The starting design is a helical minibinder of 84 residues, set against the chemotaxis protein CheW from Nitrospirota.

Target: MNKKNQVVSFRIGNELFGVYIDVVQEIVRVPEITPVPEMPDFVEGVINLRGKIVSTVELGKKLKIDSSGQSRSSRILIVDIERKTVGLLVDAVTEILRVPPESIEPTPDIATAVGAEYIMGVGKLTDKLIILLDLKNILKADEIRKLSSDERADEPMGAPPGGSLAAA

Starting design: RLTREELREEFFEVAKEVEENADEMSDDELEEMFDELLEIFNEYIASDEDDDEDDDDFEDFANRFFRMRRLFDEVIEKRKKEQQ

Predicted structure:
């Protein structure tokens, strides 16, 4: 079995996206998100994942796609990007698919849309299309540094309601 | 078609079998068991037409699936080293 062809698929708005399963560590419900000042618009804030502080990216905002808004179906994909753990907020997780390499087209019509630089390709499945994301391109190196480390990350960050570090 | 509860029970039984017997299974058997886990997980997701049901159960189920995937990877890695 070739596990490298497996893709975790998810929806943002009416569009189906995917990332390779290898980068996904877990999928969690959306907890209370603590906003962090002076972060880019697509950063919702941080969450406390069993004592670990994880920055959360609203993927629809990063891709400039209208989302359905947060609902009970919303999930956070906990992913590793260049050895940093990041949460990706999505509208729903749909399934885990095999996407054969021969079914992937590198330059689809989507390349004319905002966010084309973040797209690895489009998988053509029997009855649907899946837009494969390149997570390395979706966050620049300086954005990853701001989310994951640096001097402001050395203090404990609470995730409980209230959004205060003291509320931890 | 199985209910969501029956799908969870089936998944955990298959996962337990792998966890307890992985060292005694061939690579082909392990691959087949993982494919079964994947199929059950996808069927569970597909059966969720209600937003309100069992969000905590989904998270637990999804995380168990990723734990099993990591276990599968560890067993295969160990066998590759033993072939050297």
């Amino acid at each position: 079995m070739n596990k490298k062809n497996q893709v975790v698929s998810f929806r943002i708005g009416n569009e189906l996206f995917g990332v390779y399963i290898d980068v996904v560590q877990e999928i969690v419900r959306v907890p209370e998100i603590t906003p962090v000042p002076e972060m880019p618009d697509f950063v919702e804030g941080v969450i406390n994942l069993r004592g670990k502080i994880v920055s959360t990216v609203e993927l629809g905002k990063k891709l400039k796609i209208d989302s359905s808004g947060q609902s009970r179906s919303s999930r956070i994909l906990i992913v590793d990007i260049e050895r940093k753990t990041v949460g990706l907020l999505v509208d729903a997780v749909t399934e885990i698919l095999r996407v054969p390499p021969e079914s992937i087209e590198p330059t689809p019509d989507i390349a004319t849309a905002v966010g084309a630089e973040y797209i690895m390709g489009v998988g053509k499945l029997t009855d649907k299309l899946i837009i494969l994301l390149d997570l390395k391109n979706i966050l620049k190196a300086d954005e990853i540094r701001k989310l994951s480390s640096d001097e402001r990350a050395d203090e404990p960050m609470g995730a409980p309601p209230g959004g205060s570090l003291a509320a931890a | 078609r199985l209910t969501r509860e029956e799908l969870r029970e089936e998944f955990f039984e298959v996962a337990k079998e792998v966890e307890e017997n992985a060292d005694e299974m061939s690579d082909d058997e392990l691959e087949e068991m993982f494919d079964e886990l994947l199929e059950i997980f996808n069927e569970y997701i597909a059966s969720d037409e209600d937003d309100d049901e069992d969000d905590d159960d989904f998270e637990d189920f999804a995380n168990r699936f990723f734990r099993m995937r990591r276990l599968f990877d560890e067993v295969i890695e160990k066998r590759k080293k033993e072939q050297q």

The binder's second helix lies along the target strand carrying T94, I96 and R98. Its third helix covers the target's I21 to R29, and nearby binder aspartates pair with target arginines. Every structure and binding outcome here is computed, with nothing measured. Each step edits the working design, meaning the best binder so far.

D56A removes a salt bridge between the binder's third helix and target R29. Is this variant predicted to outperform the working design?

Result: No, they perform alike. Alanine makes no lasting contact, and binder F72 leaves target M1. The bridge appears dispensable here, and the edit is set aside.

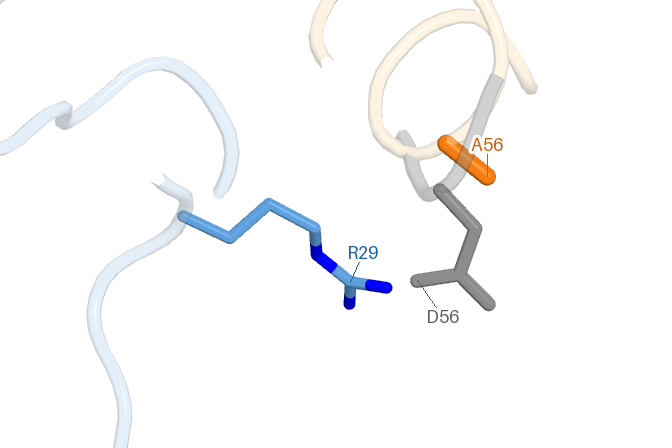
D56A beside target R29, with the old side chain gray, the new one orange and the target blue. Here and below, any dashes link polar atoms that lie close in one sampled model; a bond that most other predictions lack is treated as absent in the text.

I45H/A62V changes a second-helix residue resting on target T94 and a third-helix residue grazing target I27. In which direction does it push predicted binding?

Result: Downward, with no reliable pose. Histidine may be too polar or valine too bulky, but their effects cannot be separated.

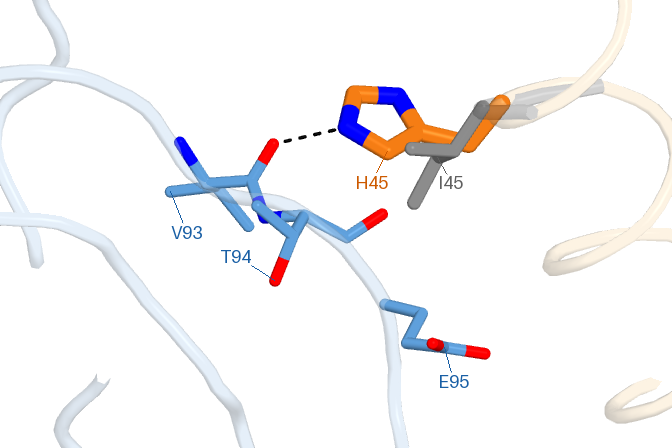
I45H with target V93, T94 and E95.

N42Q/R69L alters a hydrogen bond to target I96's backbone and replaces an arginine that leans on target I21 and salt-bridges target D22. Is predicted binding better, worse or the same?

Result: Far worse, and the binder cannot be placed confidently. Glutamine may overshoot the backbone, while leucine cannot pair with aspartate. Either could be responsible.

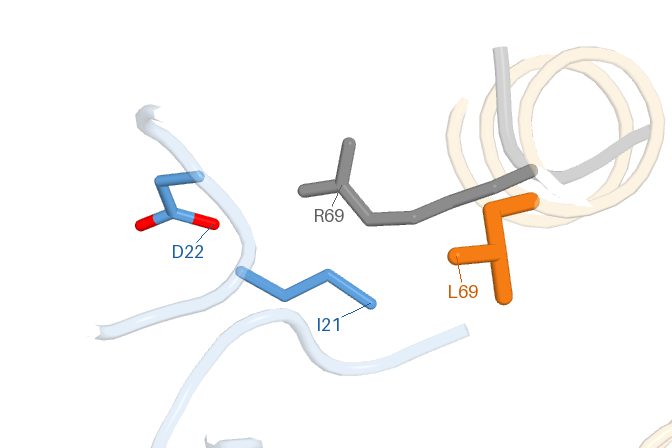
R69L with target I21 and D22.

E31Y replaces a second-helix glutamate that touches target M1 and hydrogen-bonds to its backbone. Would it be expected to raise or lower binding?

Result: Neither. Tyrosine still rests against M1 without the hydrogen bond, and binder F72 loses M1. This end of the target seems undemanding, and the edit is not kept.

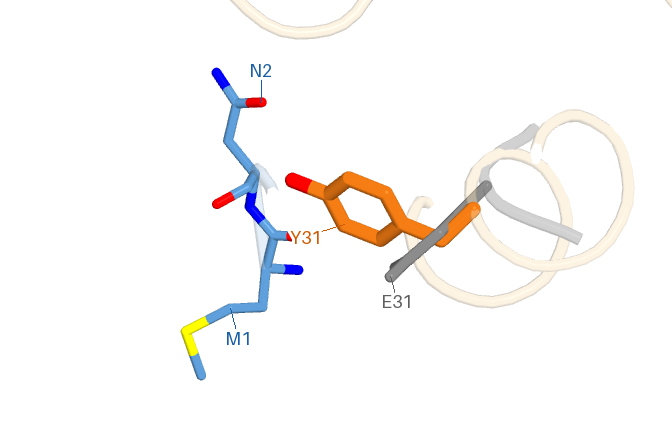
E31Y with target M1 and N2.

E59D/F66A shortens two third-helix residues. E59 lies against target V28 and R29, hydrogen-bonding to the latter's backbone, while F66 covers target I21, V24 and I27. Is the modelled interaction likely to be reinforced?

Result: No, likely undermined, with no dependable pose. Alanine may leave the hydrophobic patch bare, or aspartate may suit the backbone poorly.

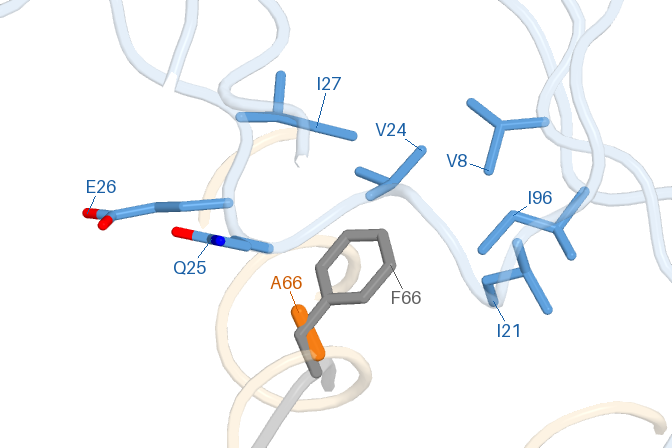
F66A among target V8, I21, V24 to I27, and I96.

F66V puts a small, branched side chain in place of the ring over target I21, V24 and I27. Is it predicted to outperform the working design?

Result: No, they perform alike. Valine keeps I21 and V24 and trades I27 for Q25. Binder R70 also settles against target Q25, while binder R69 loses its bridge to target D22. A ring seems optional here, though F66 stays.

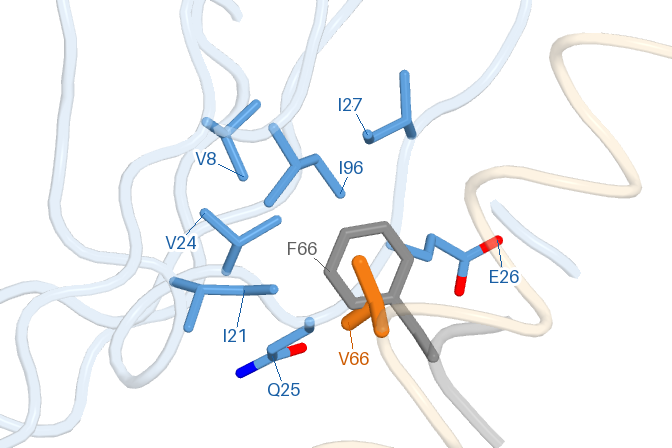
F66V among target V8, I21, V24 to I27, and I96.

E59M/R70F changes third-helix residues that hydrogen-bond to the target backbone at R29 and Q25, respectively. Which way does it push predicted binding?

Result: Sharply downward, leaving no trustworthy pose. Neither new side chain can make comparable hydrogen bonds, which probably matters, though the blame cannot be divided.

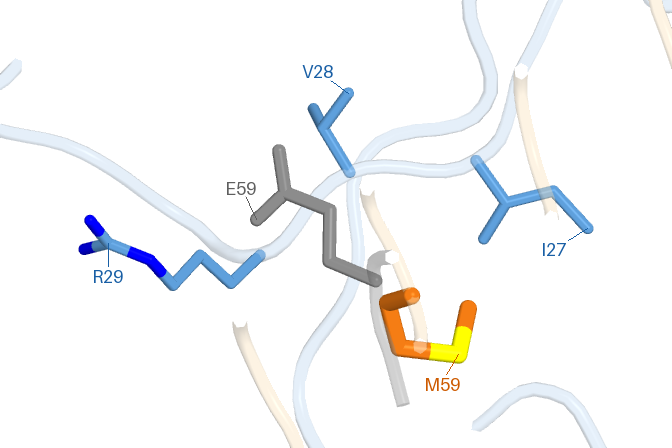
E59M with target I27, V28 and R29.

D56E/F58Y lengthens the acid paired with target R29 and adds a hydroxyl to the ring resting on target R75. Is predicted binding better, worse or the same?

Result: The same. Y58 touches target I27 and R75 and hydrogen-bonds to R75, but E56 finds no steady partner and binder D73 loses its bridge to target K3. Gains and losses may cancel, and neither edit is kept.

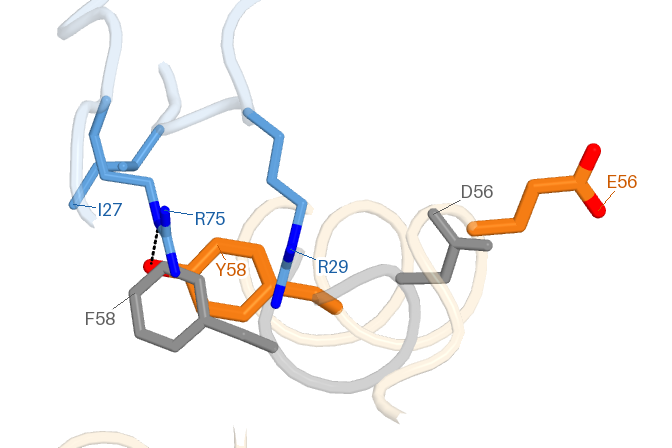
F58Y and D56E with target I27, R29 and R75.

E31K reverses the charge of the residue that touches target M1 and bonds to its backbone. Would it be expected to raise or lower binding?

Result: Neither. Lysine only brushes M1, again suggesting that this contact contributes little. E31 remains.

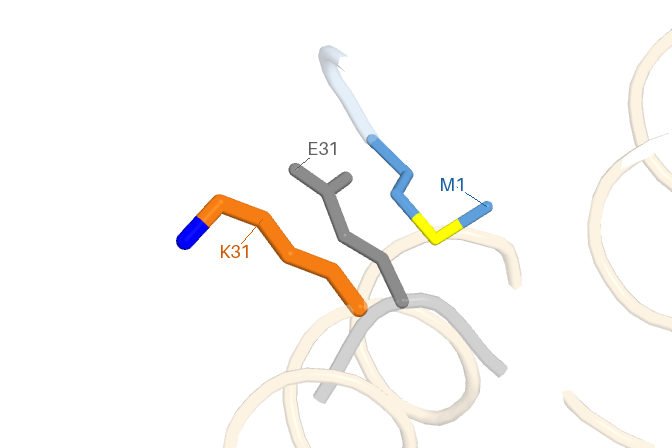
E31K beside target M1.

D52S removes a loop charge that lies against target R72 in a salt bridge. Is the modelled interaction likely to be reinforced?

Result: No, likely left as is. Serine holds no regular contact, and binder F72 slips off target M1. A bridge between loops may be too mobile to add much. The edit is dropped.

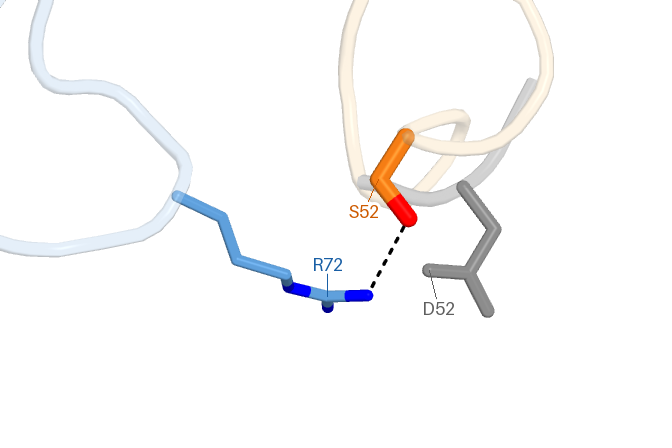
D52S near target R72, with the old binder laid onto the new pose.

R69L, this time alone, replaces the arginine touching target I21 and paired with target D22. Is it predicted to outperform the working design?

Result: No, it underperforms, and its placement is uncertain. Since F66V lost the same bridge harmlessly, arginine's reach and polarity may matter beyond the bridge itself. The larger drop with N42Q/R69L suggests that N42Q does harm too.

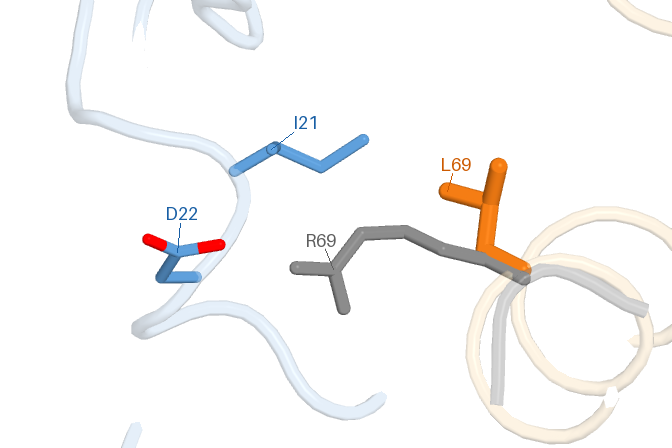
R69L with target I21 and D22, the variant laid onto the earlier design's pose.

E53D shortens a loop residue that has no steady contact with the target. In which direction does it push predicted binding?

Result: Upward, and it enters the working design. Aspartate makes no steady contact either, and binder F72 loses target M1. The contacts do not explain the gain, though the loop's preferred shape may change.

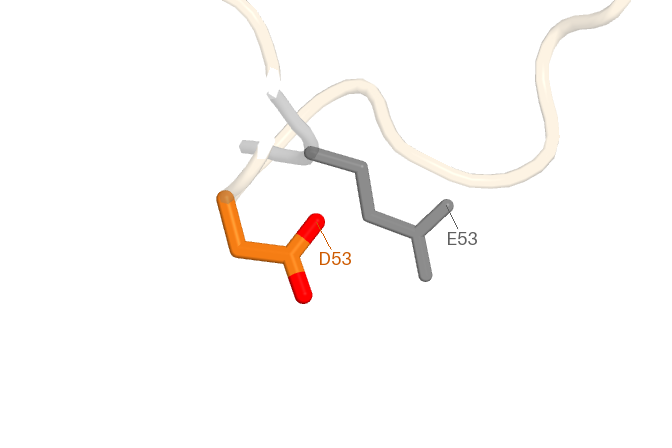
E53D, with no target residue close enough to draw.

D56A is now made alongside D53, where D56 only grazes target R29. Is predicted binding better, worse or the same?

Result: Worse, so D56 stays. Alanine again has no lasting contact, and the contacts leave the drop unexplained. An edit that is neutral in one background can evidently be costly in another.

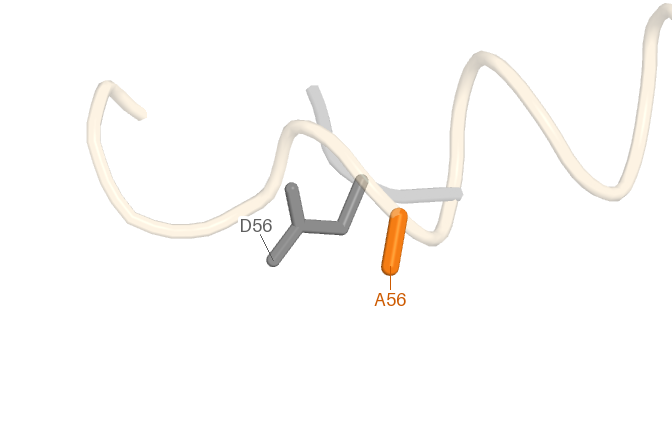
D56A, with the old binder laid onto the new pose and no target residue close enough to draw.

L38V/I45L reshapes second-helix residues that rest on target I96 and T94, respectively. Would it be expected to raise or lower binding?

Result: Raise it, most likely, and both edits carry forward. Each keeps its partner, while binder N63 loses touch with target E26. The helix may sit more comfortably on the strand, but neither edit can be credited alone.

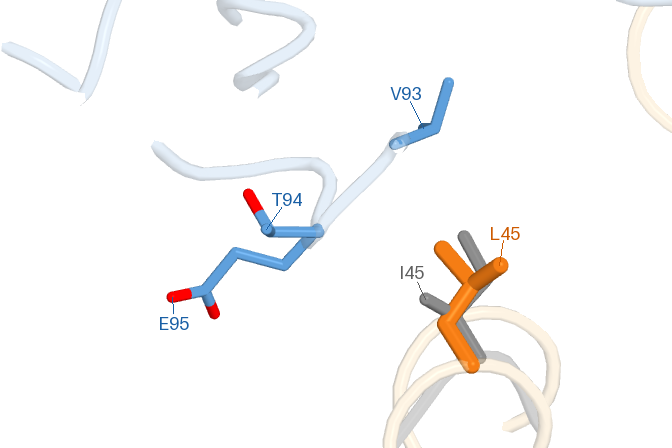
I45L with target V93, T94 and E95.

E59N/D73E neutralizes the residue touching target V28 and bonding to target R29's backbone, and lengthens an acid now near the like-charged target D22. Is the modelled interaction likely to be reinforced?

Result: Yes, likely reinforced, and both edits are kept. N59 preserves both contacts, and E73 remains near D22. Elsewhere, binder D50 gains a bridge to target R72, while binder R4 nears the like-charged target R75. Asparagine's amide may suit the backbone, but neither edit is tested alone.

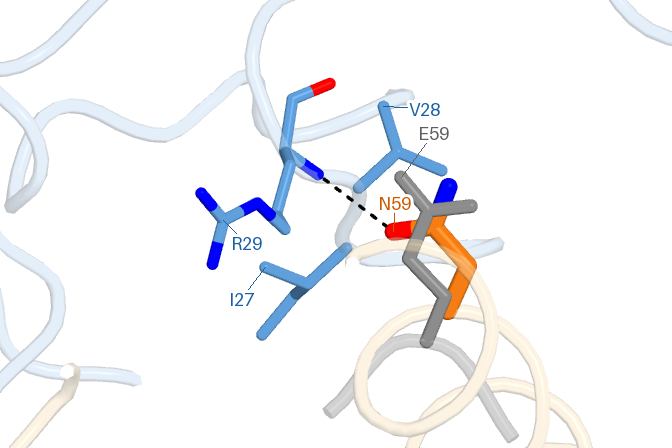
E59N with target I27, V28 and R29.

The best design overall carries L38V/I45L/E53D/E59N/D73E. It has a confidently modelled interface and is predicted to bind far better than the start.

Final design: RLTREELREEFFEVAKEVEENADEMSDDELEEMFDELVEIFNEYLASDEDDDDDDDDFNDFANRFFRMRRLFEEVIEKRKKEQQ

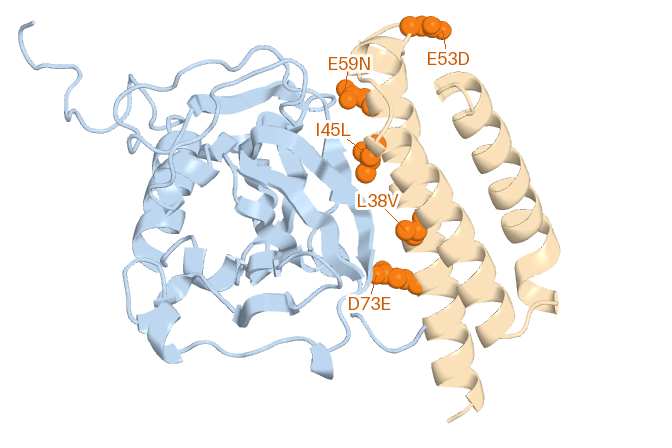
The whole final complex, with the target pale blue, the binder pale orange and side chains that differ from the start as orange spheres.

The predictions favor a binder with hydrophobic cover over target I21, V24, I27 and I96, supplied by binder V38, F41, F58, F65 and F66. Valine also serves at binder position 66, and an aliphatic residue appears suitable at 45. Around that core, they favor polar side chains that hydrogen-bond to the target backbone: binder N42 to I96, N59 to R29 and R70 to Q25. Binder R69 is worth keeping beside target I21 and D22.

At the rim, binder acids meet target R29, R72 and R98, although binder positions 31 and 52 tolerate the substitutions tried. Aspartate is favored at 53 and, with that in place, at 56. Leucine at 69 is best avoided. So, on the less certain evidence of paired edits, are histidine at 45 with valine at 62, aspartate at 59 with alanine at 66, and changes that lengthen N42 or make the backbone-binding side chains nonpolar.